# Mutations at a nanobody interface with a DUF429 protein

A lysine in a helix near the C-terminus marked the site studied here, on a DUF429 domain-containing protein from the Bacteroidota/Chlorobiota group. The binder was a nanobody of 118 residues.

Target sequence: MEKIVIGLDLAGNPKNPTGFCVLHDFIGKVKILKTDEEILERIFETNPEVVAIDSPLSLEDRICDRLLKKYGVMPVKLKSIYNLGTRAIHLVEKILTKIDTKIIEVFPTGTAKILGVYSKNYKEKQNLIKDKLSIRFKEDLTKDELDSVLCALTGLLYMSNLTQDLGDEKGKITIPLEKNTETTIIKIQSMNIFVEKWV

Starting nanobody: QVQLVESGGGLVQPGGSLRLSCVDSRSELSIYDGNWYRQAPGKERELVAALNIFGNAGYADSVKGRFTISRDNAKNTVYLQMRDLKPEDTAVYYCNLELYLSREPGPWGQGTQVTVSS

All structures and outcomes were computed, and no affinity was measured. Numbering is sequential along each chain and follows no antibody scheme. Each mutant was built on, and compared with, the best design so far, called the reference.

Initially, that target lysine, Lys187, formed a salt bridge with binder Glu98 and a hydrogen bond with binder Asn35, while framework Leu47 lay against its helix. CDR2 reached target Phe26, Gln189, Ser190 and Asn192, and CDR3 met Lys3, Phe26 and Asn161.

## L101D

Binder Leu101, in CDR3, rested against target Lys3 and was replaced by aspartate. The modelled interface improved, and this mutant became the reference. Asp101 lay against target Met1. A negative charge may have suited the neighborhood of Lys3, although no salt bridge appeared.

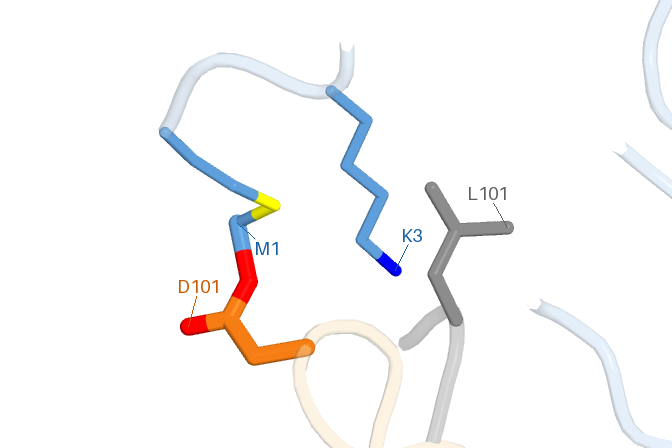
L101D near target Met1 and Lys3, with the old binder laid onto the new pose; close-ups show the old side chain in gray, the new in orange and target residues in blue. Dashes in these pictures mark polar contacts in a single prediction; the text follows the consensus of the predictions, so the two can differ.

## I31K

Ile31 in CDR1, which had no stable contact with the target, was changed to lysine. The mutant came out behind in the prediction and was dropped. Lys31 made no lasting contact either, so the contacts did not explain the loss.

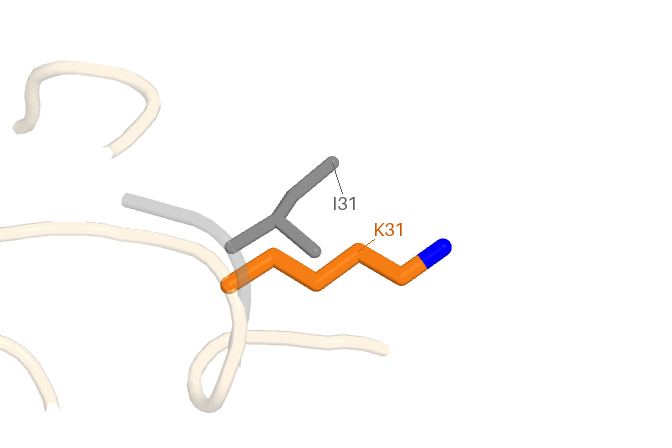
I31K, with no target residue near enough to be drawn.

## G58W

Gly58 in CDR2 grazed target Ile186, Gln189 and Ser190. Substituting tryptophan produced a large predicted loss, and glycine stayed. The complex could no longer be modelled with confidence, probably because an indole ring could not fit so close to the helix.

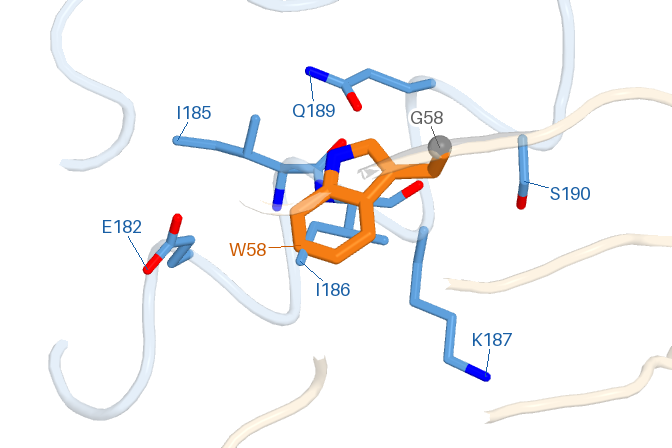
G58W laid onto the earlier pose, beside target Ile186, Lys187, Gln189 and Ser190.

## A57P

The binder's neighboring Ala57, in light contact with target Gln189 and Ser190, became proline. Predicted binding was essentially unchanged, and the mutation was not kept. Pro57 brushed the same residues, suggesting that this version of the loop could accommodate its rigid ring.

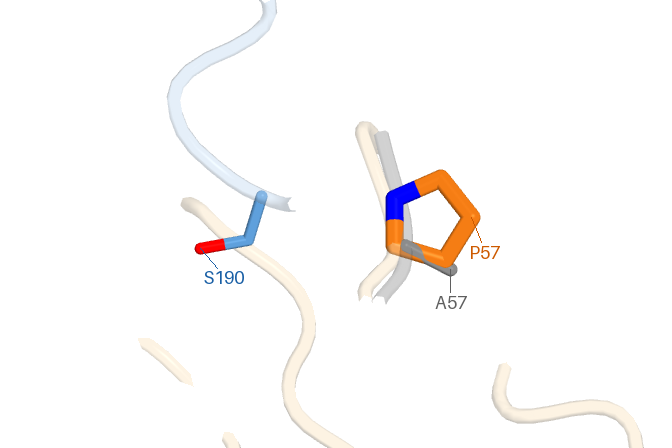
A57P beside target Ser190.

## Y100I

Tyr100 in CDR3 lay against target Met1 and Phe26 and was mutated to isoleucine. The modelled interface deteriorated sharply, so tyrosine was retained. No reliable binding arrangement emerged. A shorter, branched side chain probably could not reproduce the fit of the flat ring against Phe26.

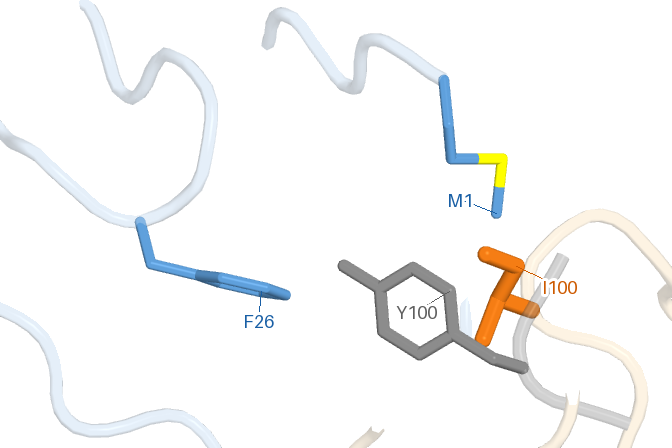
Y100I with target Met1 and Phe26.

## G58S

Binder Gly58, still skimming target Ile186, Gln189 and Ser190, was next replaced by serine. Predicted binding was much weaker, and the mutant was discarded. Its placement on the target was uncertain. Although serine is small, its hydroxyl may have been crowded or buried without a hydrogen-bond partner.

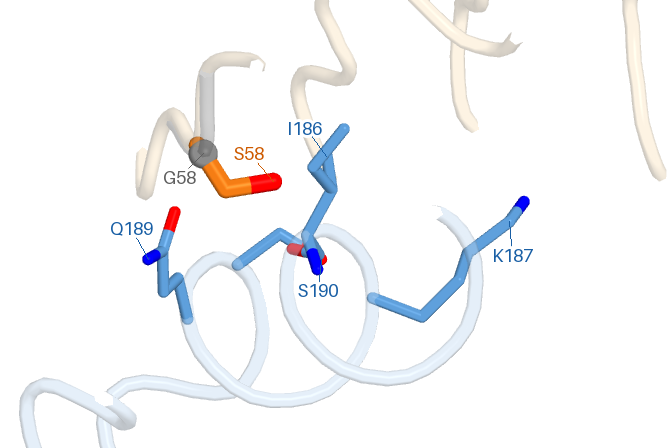
G58S laid onto the earlier pose, beside target Ile186, Lys187, Gln189 and Ser190.

## D101S

Binder Asp101, which touched target Met1, was changed to serine. A large predicted loss followed, and aspartate remained. The model gave no dependable complex. Serine offered neither the charge of aspartate nor the nonpolar surface of leucine, which may explain why it could stand in for neither.

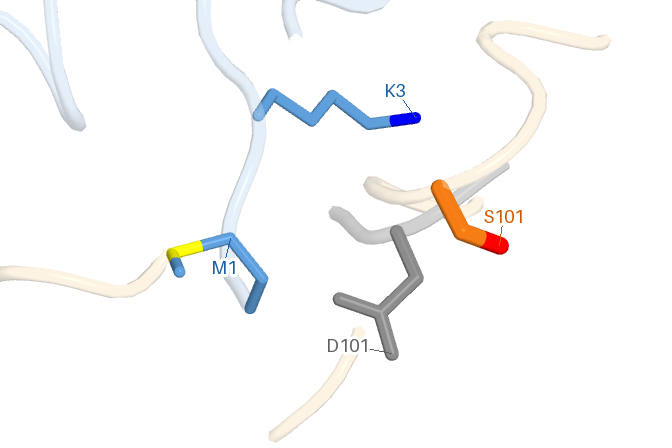
D101S with target Met1 and Lys3.

## E98Q

Glu98 in CDR3, the salt-bridge partner of target Lys187, was replaced by glutamine, which is similar in shape but neutral. The mutant came out behind in the prediction and was set aside. Gln98 held no stable target contact, although binder Arg103 gained a hydrogen bond to the backbone of target Tyr158. The pairing with Lys187 evidently depended on charge.

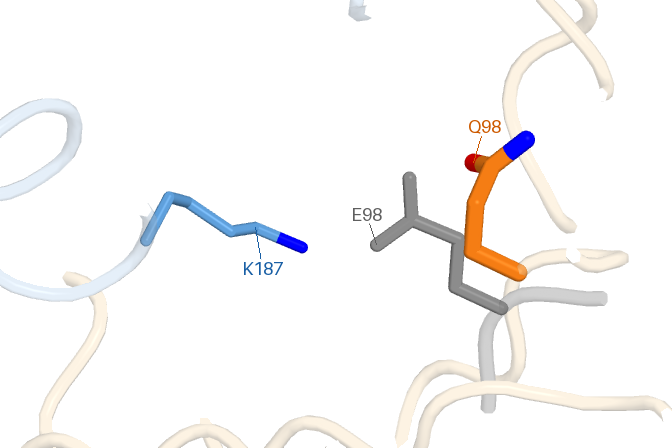
E98Q opposite target Lys187.

## N56Y

Asn56 in CDR2, then lying against target Ser190 and Asn192, became tyrosine. Predicted binding was stronger, and N56Y joined L101D in the reference. Tyr56 contacted only Asn192. Its ring may have covered that loop residue more fully, but the contacts gave no clear explanation.

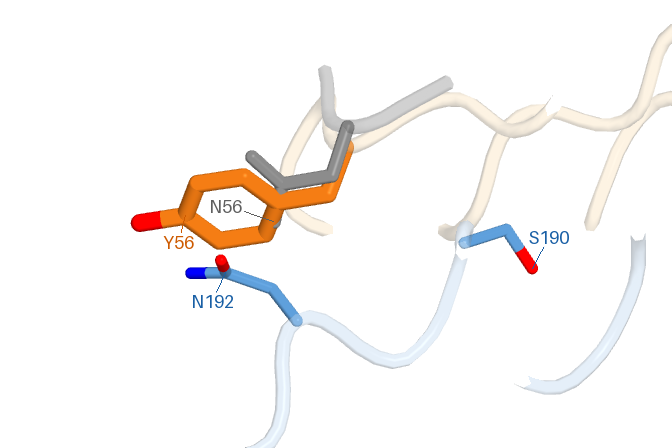
N56Y with target Ser190 and Asn192.

## E98R

Arginine was introduced at binder position 98, where glutamate paired with target Lys187. The predicted loss was large, and glutamate stayed. No trustworthy complex was obtained. Placing a positive charge opposite the lysine probably added repulsion to the loss of the salt bridge, consistent with the milder effect of glutamine.

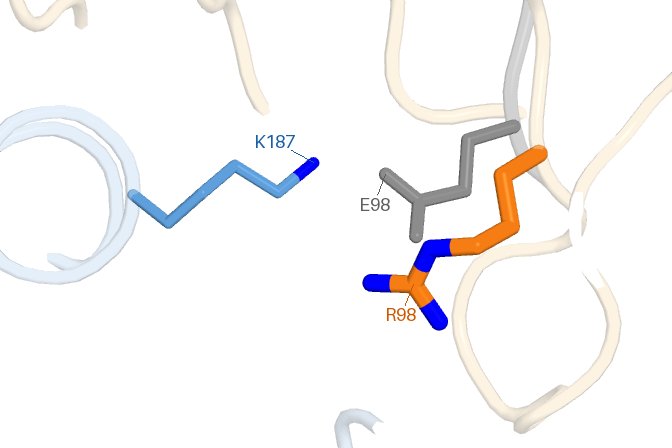
E98R opposite target Lys187.

## G58A

Binder Gly58, with its faint contacts to target Ile186, Gln189 and Ser190, was mutated to alanine. The modelled interface improved, and the mutation was carried forward. Ala58 sat firmly against the same residues. Binder Ile31 also gained contact with target Met1, and Phe54 with Asp25 and Phe26, while the backbones of binder Tyr59 and Asp61 lost hydrogen bonds to target Gln189 and Glu182, respectively. A methyl group apparently filled a shallow space that suited neither a hydroxyl nor a large ring.

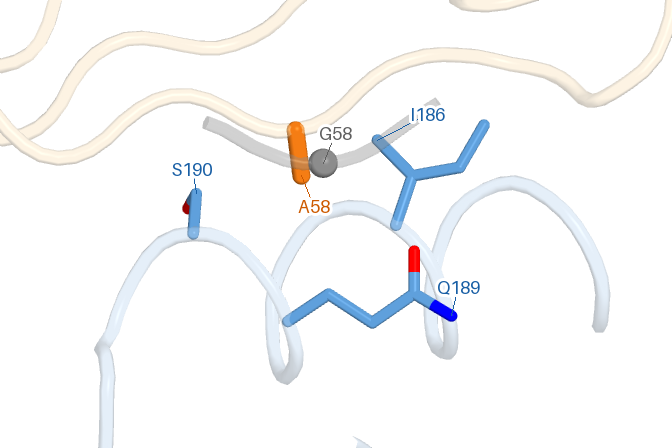
G58A with target Ile186, Gln189 and Ser190.

## A57P with Tyr56 and Ala58

Binder Ala57, now flanked by tyrosine and alanine and only grazing target Ser190, was again changed to proline. This time the mutant fell far behind in the prediction and was rejected. Pro57 had no lasting target contact. Binder Tyr56 gained contacts with Gln189 and Ser190, and Tyr100 no longer lay against target Asp25. Without a flexible glycine next door, the loop may have been unable to absorb proline's backbone constraint.

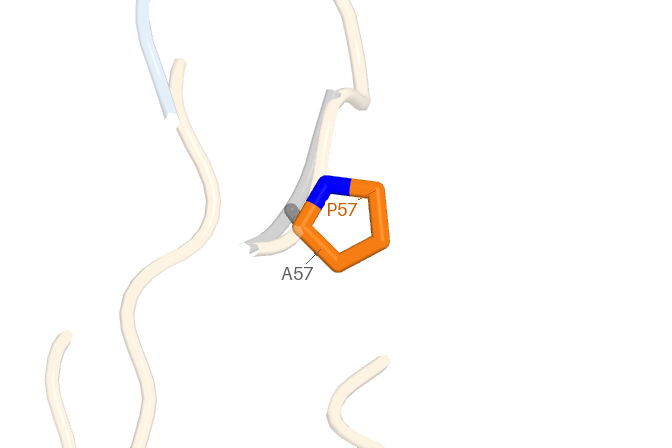
A57P, with no target residue within drawing distance.

## Y100W, D101N and R103W

Three CDR3 residues were mutated together. Tyr100, changed to tryptophan, had contacted target Met1, Lys3, Asp25 and Phe26, hydrogen-bonding to Asp25 and, through its backbone, to Lys3. Asp101, changed to asparagine, had touched Met1 and lain near the like-charged target Glu49. Arg103, changed to tryptophan, had rested on Tyr158 and Met159 and hydrogen-bonded to the Tyr158 backbone and Asn161.

Predicted binding was far weaker, and none of the mutations was kept. Trp100 only brushed Met1 and Asp25, and the Asn101 backbone bonded to Lys3. Trp103 kept a backbone bond to Asn161 and spread over Lys3, Phe26, Leu156, Met159 and Ser160. Binder Ile31 and Phe54 lost their contacts, while Asp61 regained its bond to Glu182. The new packing apparently did not make up for what was lost, though no single mutation could be blamed.

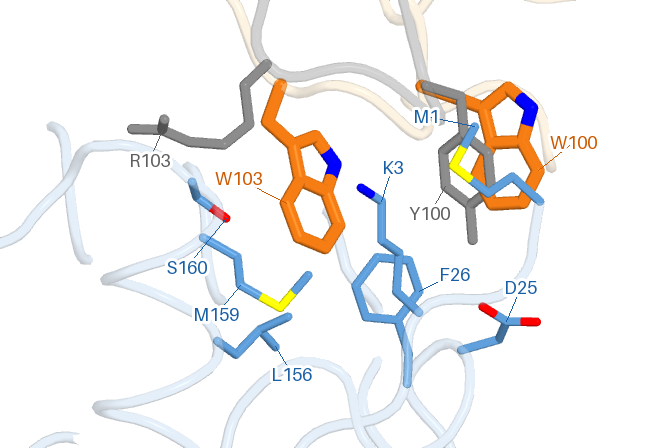
R103W and Y100W near target Lys3, Asp25, Phe26, Leu156 and Met159, with the old binder laid onto the new pose.

## I31K, Y56N and D101L

This mutant combined lysine at binder position 31 with a return to the starting residues at 56 and 101. In the reference, Ile31 and Asp101 touched target Met1, Asp101 lay close to Glu49, and Tyr56 rested on Asn192.

The combination gave a predicted gain and became the reference. Lys31 made no stable contact, and Asn56 both touched and hydrogen-bonded to Asn192. Leu101 settled among target Lys3, Phe26, Leu156 and Met159. Binder Ser102 gained a backbone-to-backbone hydrogen bond with Met159, while Tyr100 lost its backbone bond to Lys3.

Burying leucine in a largely nonpolar patch and removing a charge near Glu49 were plausible benefits, but the mutations were not separated. Each reversed an earlier gain or repeated an earlier loss, so their effects seemed to depend on context, perhaps including Ala58.

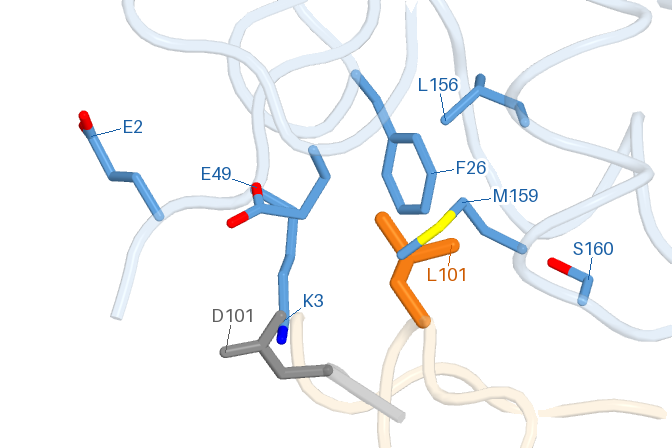
D101L among target Lys3, Phe26, Glu49, Leu156 and Met159.

## Y59F

Tyr59 in CDR2, in marginal contact with target Ile186 and Gln189, was replaced by phenylalanine. The prediction hardly moved, and the reference stood. Phe59 made the same light contacts, although the bond between binder Ser102 and target Met159 disappeared. The hydroxyl seemed dispensable.

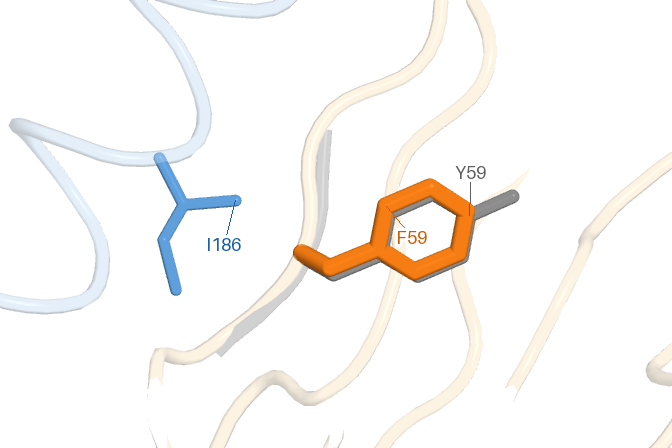
Y59F beside target Ile186.

## Y100R, L101G and E104D

Binder Tyr100, which contacted target Lys3, Asp25 and Phe26 and hydrogen-bonded to Asp25, became arginine. Leu101, lodged among Lys3, Phe26, Leu156 and Met159, became glycine. Glu104, which skimmed Asn161, became aspartate.

The modelled interface deteriorated markedly, and the mutant was dropped. Arg100 formed a salt bridge with Asp25 and still touched Phe26, but Gly101 only grazed Lys3 and Met159, and the Ser102 backbone bond was lost. Asp104 behaved like glutamate. Lost nonpolar packing may have outweighed the new salt bridge, although the individual effects were unresolved.

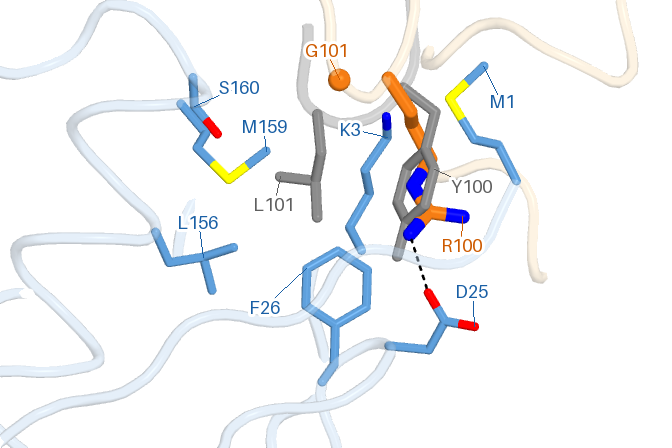
Y100R and L101G with target Lys3, Asp25, Phe26, Leu156 and Met159.

## A50P, Y100D and L101W

Ala50 in CDR2, which lay against target Lys187, was changed to proline. Alongside it, aspartate replaced binder Tyr100 at Lys3, Asp25 and Phe26, and tryptophan replaced Leu101 in the patch formed with Leu156 and Met159. The mutant came out far behind in the prediction and was not adopted. It could not be placed confidently on the target. Backbone strain from proline, repulsion from Asp25 and crowding by tryptophan were all possible causes.

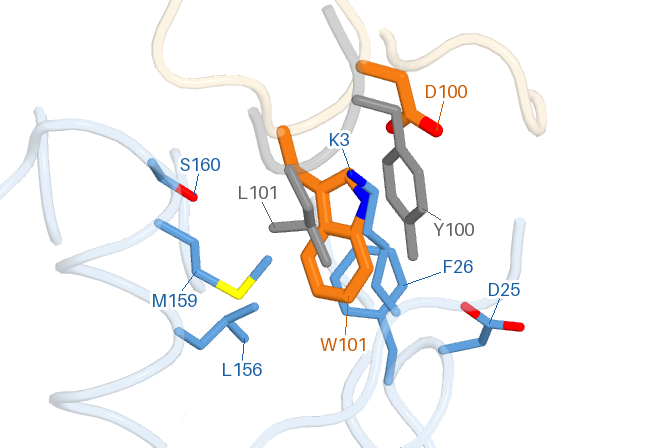
L101W and Y100D with target Lys3, Asp25, Phe26, Leu156 and Met159.

## Y59T

Binder Tyr59, at the fringe of target Ile186 and Gln189, was mutated to threonine. Predicted binding stayed about level, and tyrosine was retained. Thr59 brushed the same residues, suggesting that the ring, like its hydroxyl, contributed little.

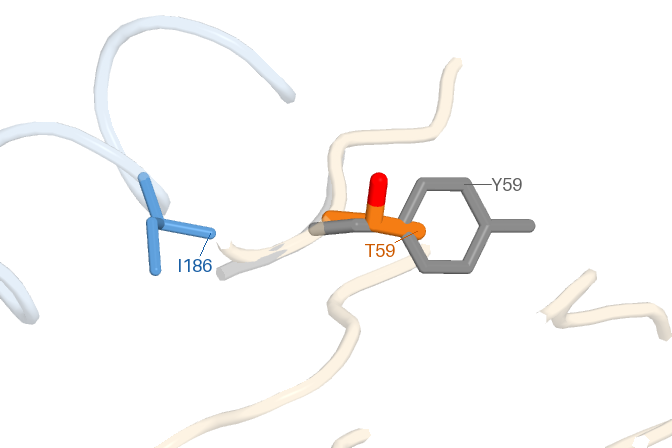
Y59T beside target Ile186.

## The final design and the preferences of the site

The best design was the reference established by I31K, Y56N and D101L. It differed from the start only by I31K and G58A, yet came out far ahead in the prediction, with a confidently modelled interface. Of these two mutations, only G58A had given a predicted gain alone.

Final nanobody: QVQLVESGGGLVQPGGSLRLSCVDSRSELSKYDGNWYRQAPGKERELVAALNIFGNAAYADSVKGRFTISRDNAKNTVYLQMRDLKPEDTAVYYCNLELYLSREPGPWGQGTQVTVSS

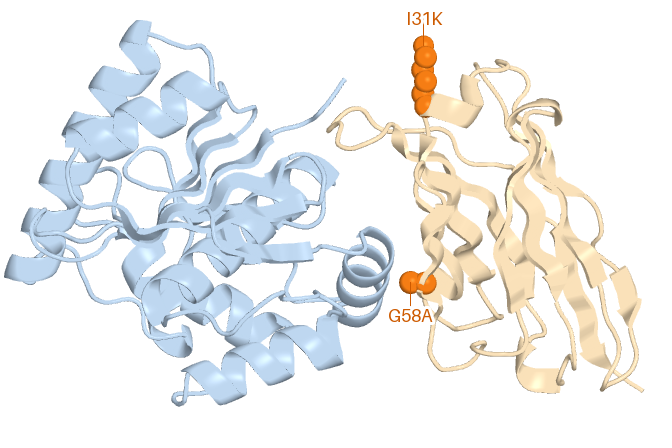
The final complex, with the target in pale blue, the binder in pale orange and side chains differing from the start as orange spheres.

Along the target helix, the predictions favored glutamate at binder position 98 opposite Lys187 and alanine at 58 against Ile186, Gln189 and Ser190. Binder Leu47, Ala50 and Asn52 completed this face but were never varied alone. Position 56 accepted asparagine or tyrosine against target Asn192, and position 59 tolerated both replacements tried.

In CDR3, the predictions favored Tyr100, with its ring on target Phe26 and a hydrogen bond to Asp25. The best model also placed Leu101 against Phe26, Leu156 and Met159, although aspartate had been preferred there in the starting context. Binder Ser102 and Arg103 added hydrogen bonds along target Tyr158 to Asn161.

The predictions argued against a neutral or positive residue at binder position 98, serine or tryptophan at 58, proline at 57 between Tyr56 and Ala58, serine at 101, and every tested mutant that gave up Tyr100.